The target is an S4 domain-containing protein from Pectobacterium.

Target sequence: MGGYCWSVRKPLTLIDFCSQALADMSRSELRRLIRSGAVRVNTHKETDERAMINPEPGMLLWLGKHHRFIVR

Starting nanobody, numbered sequentially along the chain: QVQLQESGGGLVQAGGSLRLSCAASGSISNVLNMGWYRQAPGKQRELVAAISSGGTTNYANSVKGRFTISRDNAANTVYLQMNSLKPEDTAVYYCNVILREPSGIYAIYWGQGTQVTVSS

The predicted pose of the binder on its target:
Amino acid sequence: MGGYCWSVRKPLTLIDFCSQALADMSRSELRRLIRSGAVRVNTHKETDERAMINPEPGMLLWLGKHHRFIVR
Amino acid sequence: QVQLQESGGGLVQAGGSLRLSCAASGSISNVLNMGWYRQAPGKQRELVAAISSGGTTNYANSVKGRFTISRDNAANTVYLQMNSLKPEDTAVYYCNVILREPSGIYAIYWGQGTQVTVSS
Repeated sequence: MGGYCWSVRKPLTLIDFCSQALADMSRSELRRLIRSGAVRVNTHKETDERAMINPEPGMLLWLGKHHRFIVR
Repeated sequence: QVQLQESGGGLVQAGGSLRLSCAASGSISNVLNMGWYRQAPGKQRELVAAISSGGTTNYANSVKGRFTISRDNAANTVYLQMNSLKPEDTAVYYCNVILREPSGIYAIYWGQGTQVTVSS
């Protein structure tokens, strides 16, 4: 019995994660939001669209003032 | 409280087709976004396709023209029609759902994944 994929929640880029969360926005618009500091992962602003994030249960994604997403 | 049930994966020869389904059930009231991610062995997980409640779709460049995402809002089910499959499409495919909880927070749920294997 060889190695396993020990998690179904593997790291992905911030831009890929945001594209699912905000499917109505183009990638160009999402890059602008990320670069402007409008996106936070947990407590930290993340301005690099290629940053790897790990969507574990309890992880928060903040988008501006009005949208808070939680991974369940 | 919310369960995602993926189905439709399997083994198929190159050039073939598969249709994936993911049904959301449980305490659901306002499903906003649904989508599919995939992860091939030794690779990072990537977005394949997403669809909003308003029907706006988003596809990875590698699947445009071959894959079609759709949803049945009454059944809270998302589908991925995969045509002209290639060996490089081999991966575990994960369903993803975003809904709004009564608290106002947007909750993101992930499925356990379904294996798609495309042989040459």

All structures and binding effects here are computed estimates that only experiments could confirm.

The first round made the edit M34Q in the nanobody's CDR1, where the methionine only grazed Q20 on a target helix. The variant was predicted to be strongly affinity-enhancing, and it became the working design. The glutamine made no more contact than the methionine had, but its surroundings changed. Binder N33 gained packing and a side-chain hydrogen bond with target Q20, and binder R45 gained a backbone hydrogen bond with target P11. A few contacts were lost, including the hydrogen bond from binder S52 to target D24. The benefit was probably indirect, perhaps through how CDR1 settled against the helix.

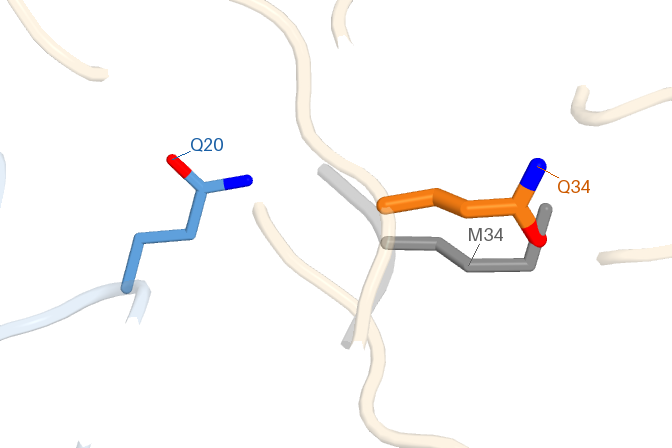
M34Q beside target Q20, with the old side chain in gray, the new one in orange and the target in blue. In every panel, a dashed line is a polar contact in that particular model; the description keeps to bonds found in a majority of the models.

Round two tried Y106Q in CDR3. The tyrosine packed against target H67 and F69, while its backbone hydrogen-bonded to that of R68 and I70 in the same target strand. In the model, engagement with the target faded sharply, so the tyrosine stayed. Glutamine kept the backbone bonds and the F69 contact, but traded packing on H67 for a hydrogen bond. Binder I98 and I105 also lost some packing. A flexible polar side chain seemed a poor substitute for a broad ring against this aromatic patch.

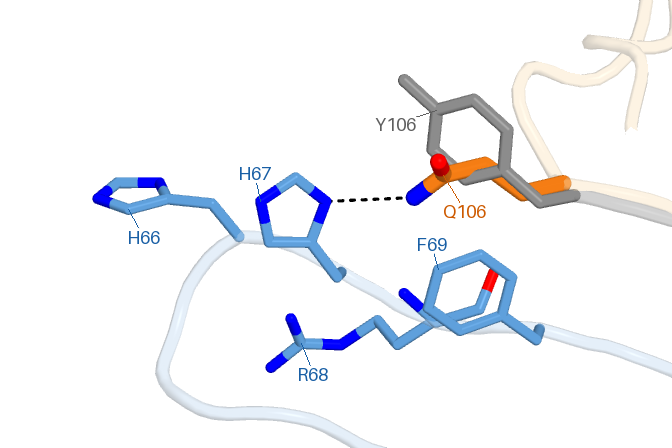
Y106Q with target H66, H67, R68 and F69.

Next came S52M in CDR2, where the serine just brushed A23 in a target loop. As I read the prediction, this was a loss for binding, and it was dropped. The methionine did pack against A23, so the contacts alone did not explain the result. Confining a long, flexible side chain may have cost more than the small contact returned.

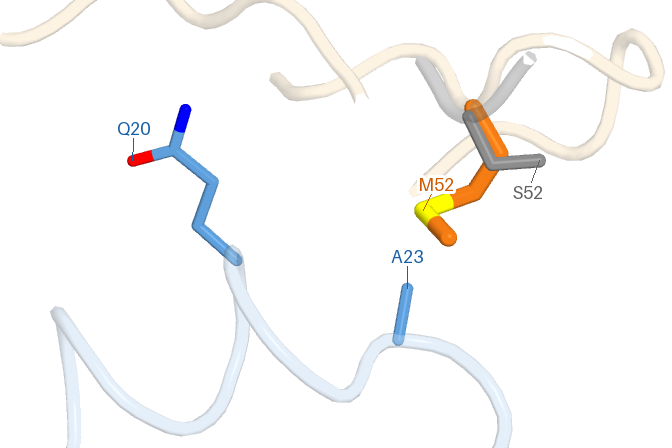
S52M with target Q20 and A23.

Round four combined S52E with I105L. Binder S52 lay at the edge of target A23, and I105, in CDR3, rested on target R68, F69 and I70. If tested, the pair would be expected to come out far behind the working design, and neither edit was kept. The variant could not be placed reliably on the target. Glutamate may have been repelled by nearby target D24, or leucine may have suited the strand less well than the beta-branched isoleucine, but the two effects could not be separated.

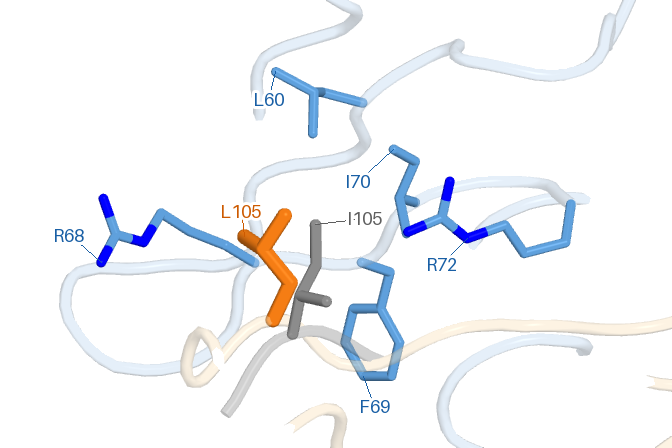
I105L with target L60, R68, F69, I70 and R72.

Round five made Y106L, replacing the ring that lay against target H67 and F69. The variant was predicted to be affinity-lowering and was set aside. Leucine preserved the backbone pairing and the F69 packing but lost H67. Its penalty was milder than glutamine's, which suggested that hydrophobic character helped here, though it did not make up for the ring's reach.

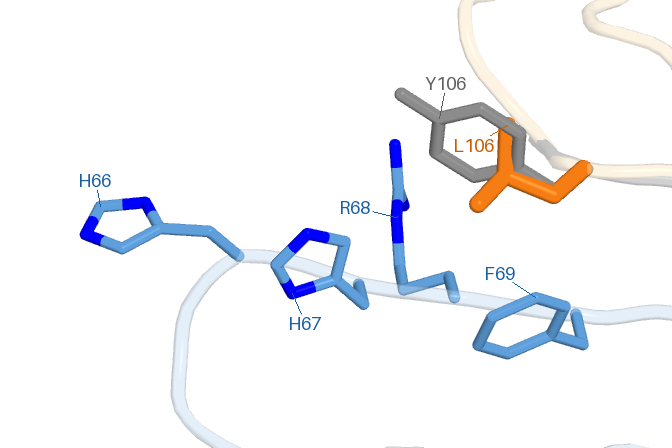
Y106L with target H66, H67, R68 and F69.

Round six paired S52K with Y106P, changing both the serine near target A23 and the tyrosine whose backbone paired with the target strand. Predicted engagement fell steeply, and the working design stood. No dependable pose emerged. Proline lacks the amide hydrogen used in strand pairing, which made it a plausible culprit, although the lysine could have contributed.

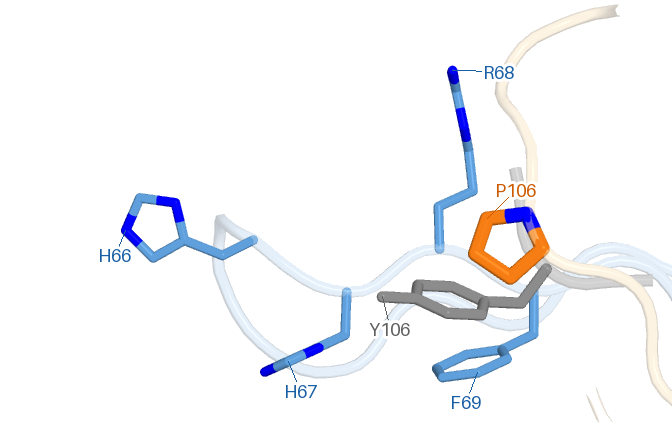
Y106P with target H66, H67, R68 and F69.

Round seven brought N33A in CDR1 together with A107G in CDR3. The asparagine packed on target Q20 and hydrogen-bonded to its side chain and backbone, while the alanine made only glancing contact with target I70 and R72. I read the computed result as a gain for binding, and both edits entered the working design. A33 still packed on Q20, without the hydrogen bonds, and G107 remained marginal to the interface. A smaller residue may have fitted the helix more easily, or glycine may have relaxed the CDR3 backbone. Neither edit could be credited alone.

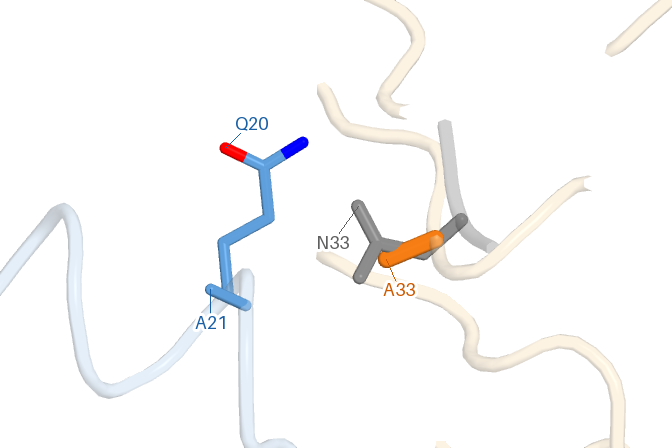
N33A with target Q20 and A21.

Round eight tried S52K by itself, at a point when the serine lightly touched target A23 and D24. In a test, this variant would be expected to trail the working design, so the serine was retained. The lysine packed on A23 and formed a salt bridge with D24. As with methionine, a longer side chain added contact without a predicted benefit, perhaps because an exposed salt bridge repays little of the cost of shedding water and losing mobility.

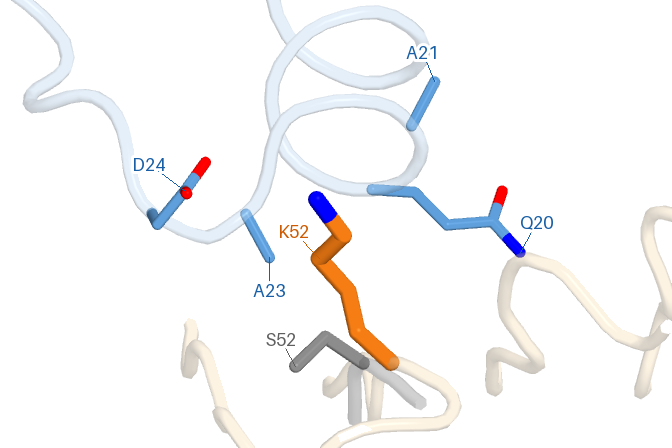
S52K with target Q20, A21, A23 and D24.

In round nine, Q34L replaced the binder glutamine that skimmed target Q20. The prediction classed it as affinity-lowering, and it was not carried forward. Leucine hardly touched Q20 either, and small gains elsewhere, such as binder T56 packing on target D24, did not account for the decline. With both methionine and leucine behind glutamine, the position appeared to prefer a polar residue.

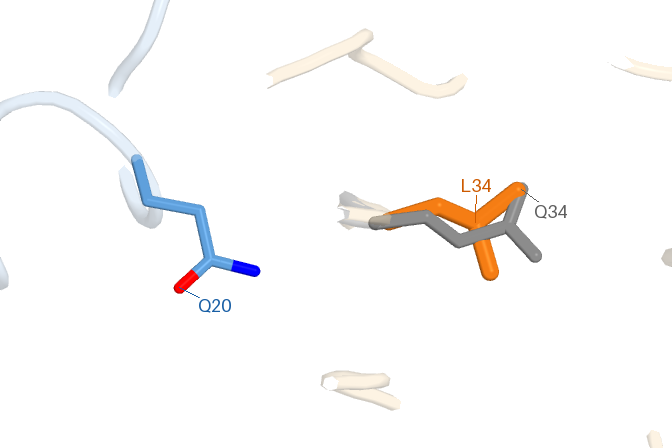
Q34L beside target Q20.

Round ten made N96S at the base of CDR3, where the asparagine hydrogen-bonded to target Q20. Modelled engagement weakened, and the asparagine stayed. Serine bonded to Q20 through both its side chain and its backbone, and CDR2 picked up contacts with target A23 and D24. The contacts therefore gave no clear explanation, though asparagine's length and amide group may simply have matched Q20 better.

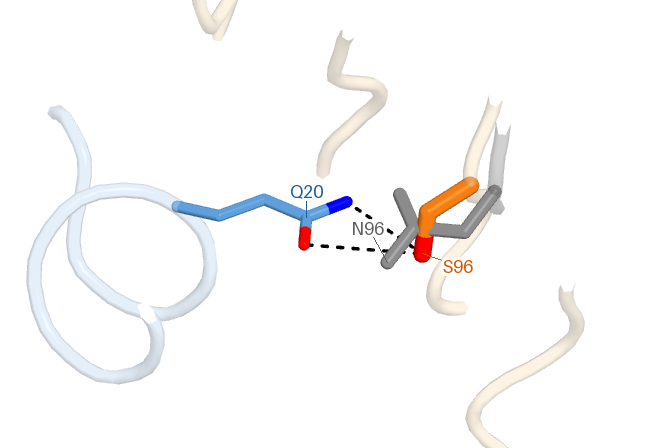
N96S beside target Q20.

Round eleven joined Y106F to Y109G, both in CDR3. Y106 lay along target H67, R68 and F69, and Y109 packed against target R72. To my eye, the prediction showed a large loss for binding, and both tyrosines remained. The model found no convincing placement for the variant. Phenylalanine removes only a hydroxyl, whereas glycine removes the whole side chain and loosens the backbone, so Y109G was the likelier cause, although this pairing could not establish that.

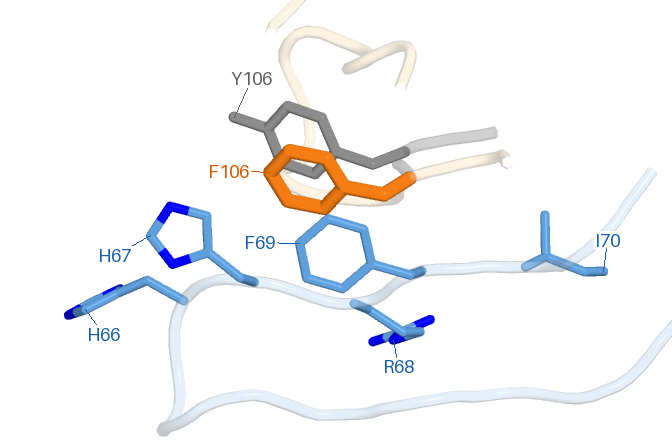
Y106F laid onto the earlier design's pose, with target H66, H67, R68, F69 and I70.

Round twelve combined E101W and I108Y in CDR3. The glutamate formed a salt bridge with target R72. The isoleucine nestled among target F17, F69, I70 and V71, with backbone hydrogen bonds to I70 and R72. If tested, this variant should by the model's estimate finish well behind the working design, and it was discarded. Its pose was too uncertain to interpret. Losing the charge pair, crowding a hydrophobic site with tyrosine, or both could have been responsible.

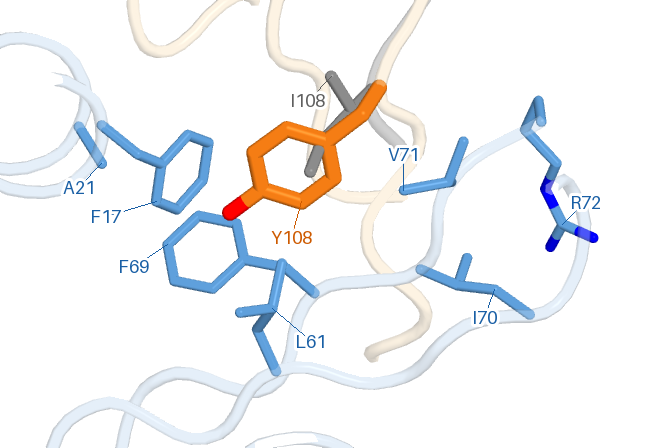
I108Y laid onto the earlier design's pose, with target F17, A21, L61, F69, I70, V71 and R72.

Round thirteen made N96R, changing the asparagine that hydrogen-bonded to the side chain of target Q20. The variant was predicted to be strongly affinity-lowering and was not adopted. Arginine bonded to the backbone of Q20 instead, and the nanobody shifted on the target. Binder A33 lost its packing on Q20, and framework Y37 lost its contacts with target L12 and Q20. Arginine was probably too long for a site where serine had also fallen short, pointing to a narrow size preference.

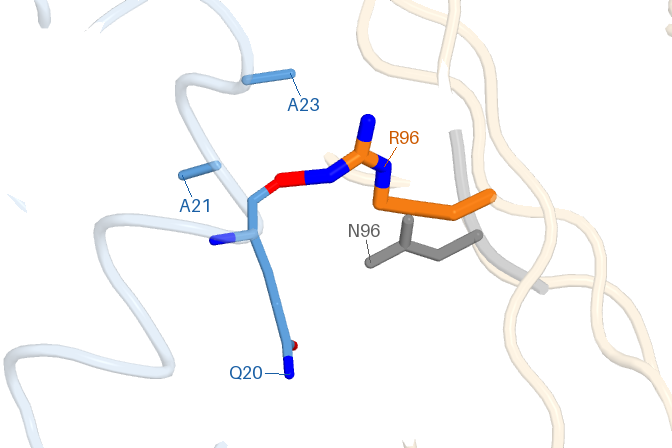
N96R with target Q20, A21 and A23.

Round fourteen tried Q34R, again at the CDR1 position on the fringe of target Q20. Predicted engagement intensified, and R34 joined the working design. The arginine itself scarcely met Q20, but binder L32 now packed on target A21 and binder T56 on target A23. This fitted the earlier pattern, in which a long polar residue at position 34 seemed to help by influencing its neighbours.

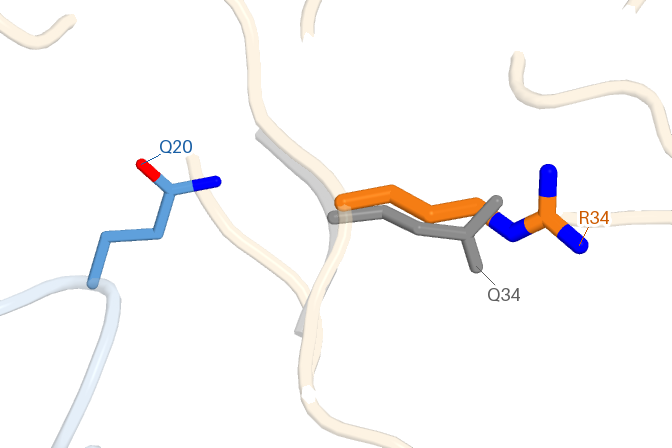
Q34R beside target Q20.

Round fifteen made the single edit E101L, at the glutamate paired with target R72. I took the computed outcome as a heavy loss for binding, and the glutamate was kept. No trustworthy pose was found. With nothing else changed, this was good evidence that E101 mattered in the model, most likely because a hydrophobic side chain cannot complement the arginine's charge.

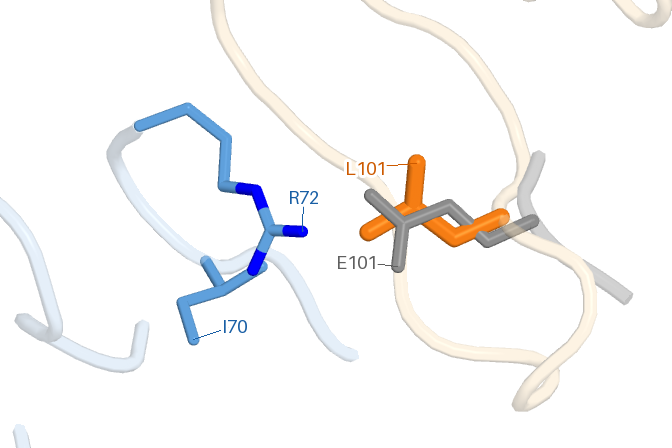
E101L with target I70 and R72.

In round sixteen, A33S added a hydroxyl to the binder alanine that packed on target Q20. In a test, it would be expected to come out about level with the working design, which kept its alanine. Serine held the packing and added a hydrogen bond to Q20. That bond may only have replaced one with water, leaving the two small residues roughly interchangeable.

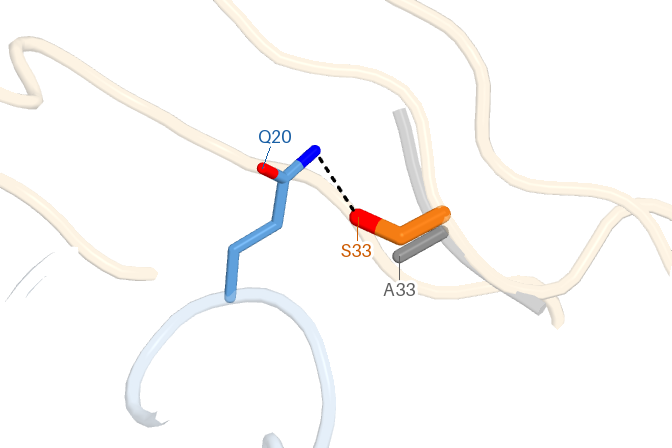
A33S beside target Q20.

Round seventeen tried Y109W, at the binder tyrosine lying against target R72. The variant was predicted to be affinity-preserving, and the working design was left unchanged. Tryptophan packed on R72 just as tyrosine had. Either ring can offer an arginine a flat face, and the larger one apparently added nothing useful.

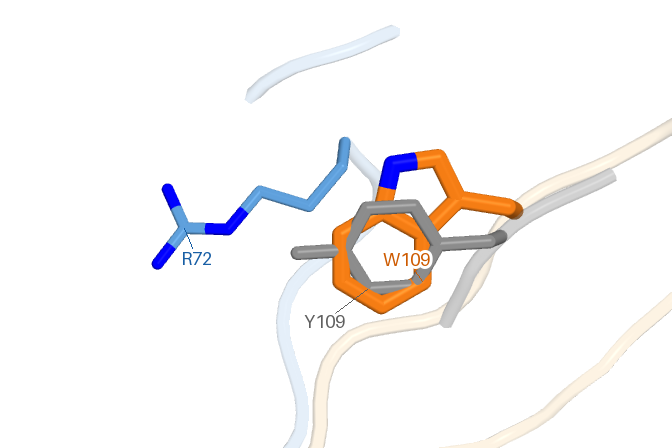
Y109W beside target R72.

Round eighteen paired E101P with I105W, replacing the salt-bridge partner of target R72 and the isoleucine on target R68, F69 and I70. Computed engagement dropped sharply, and both edits were rejected. Tryptophan kept those contacts and also reached target L60 and W62, but proline made no lasting contact, and binder L32 lost its packing on target A21. The missing salt bridge was a likely cause, given E101L, though the tryptophan's own effect remained unknown.

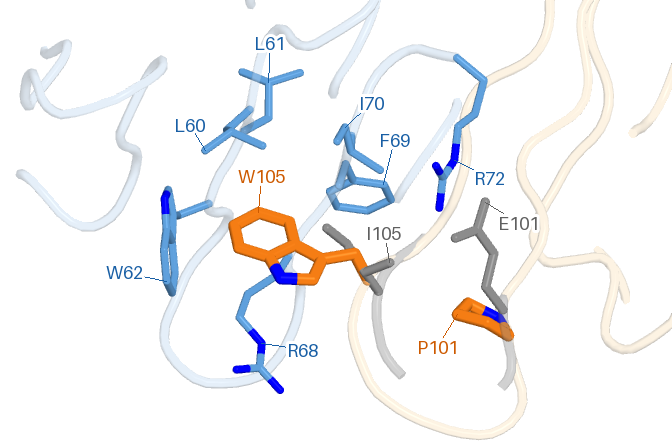
I105W and E101P with target L60, L61, W62, R68, F69, I70 and R72.

The best design overall was the one from round fourteen, carrying N33A, M34R and A107G relative to the start. It had a confidently modelled interface and was predicted to bind far better than the starting nanobody.

Final sequence: QVQLQESGGGLVQAGGSLRLSCAASGSISNVLARGWYRQAPGKQRELVAAISSGGTTNYANSVKGRFTISRDNAANTVYLQMNSLKPEDTAVYYCNVILREPSGIYGIYWGQGTQVTVSS

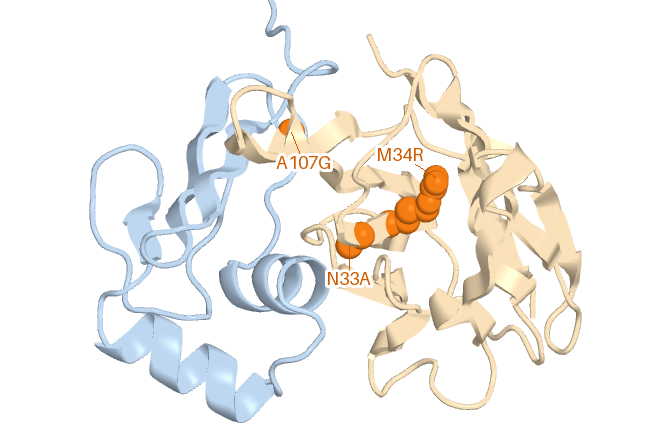
The final complex, with the target in pale blue, the binder in pale orange and the side chains that differ from the start as orange spheres.

For this target, the predictions favor a CDR3 that pairs with the strand from H67 to V71 through the backbone of binder positions 106 and 108. Tyrosine was the preferred residue at 106, covering target H67 and F69. Binder I98, I105 and I108 supplied hydrophobic packing around target F69, although none was varied alone. Target R72 was best served by glutamate at binder 101, with either tyrosine or tryptophan at 109.

On the helix, target Q20 was the hub, met by binder A33, Y37, A50, N96 and I98. Here the predictions favor asparagine at 96, a small residue at 33, and a long polar residue at 34, with arginine the best tried. Framework residues Q39, Q44, R45, L47 and W110 extended the interface but were never edited.

The predictions argue against long side chains at binder 52, hydrophobic ones at 34, shortening or enlarging 96, and giving up the ring at 106 or the charge at 101. Extra contacts were a poor guide by themselves, since several edits added them with no predicted gain, while the clearest improvement came from a residue that hardly touched the target.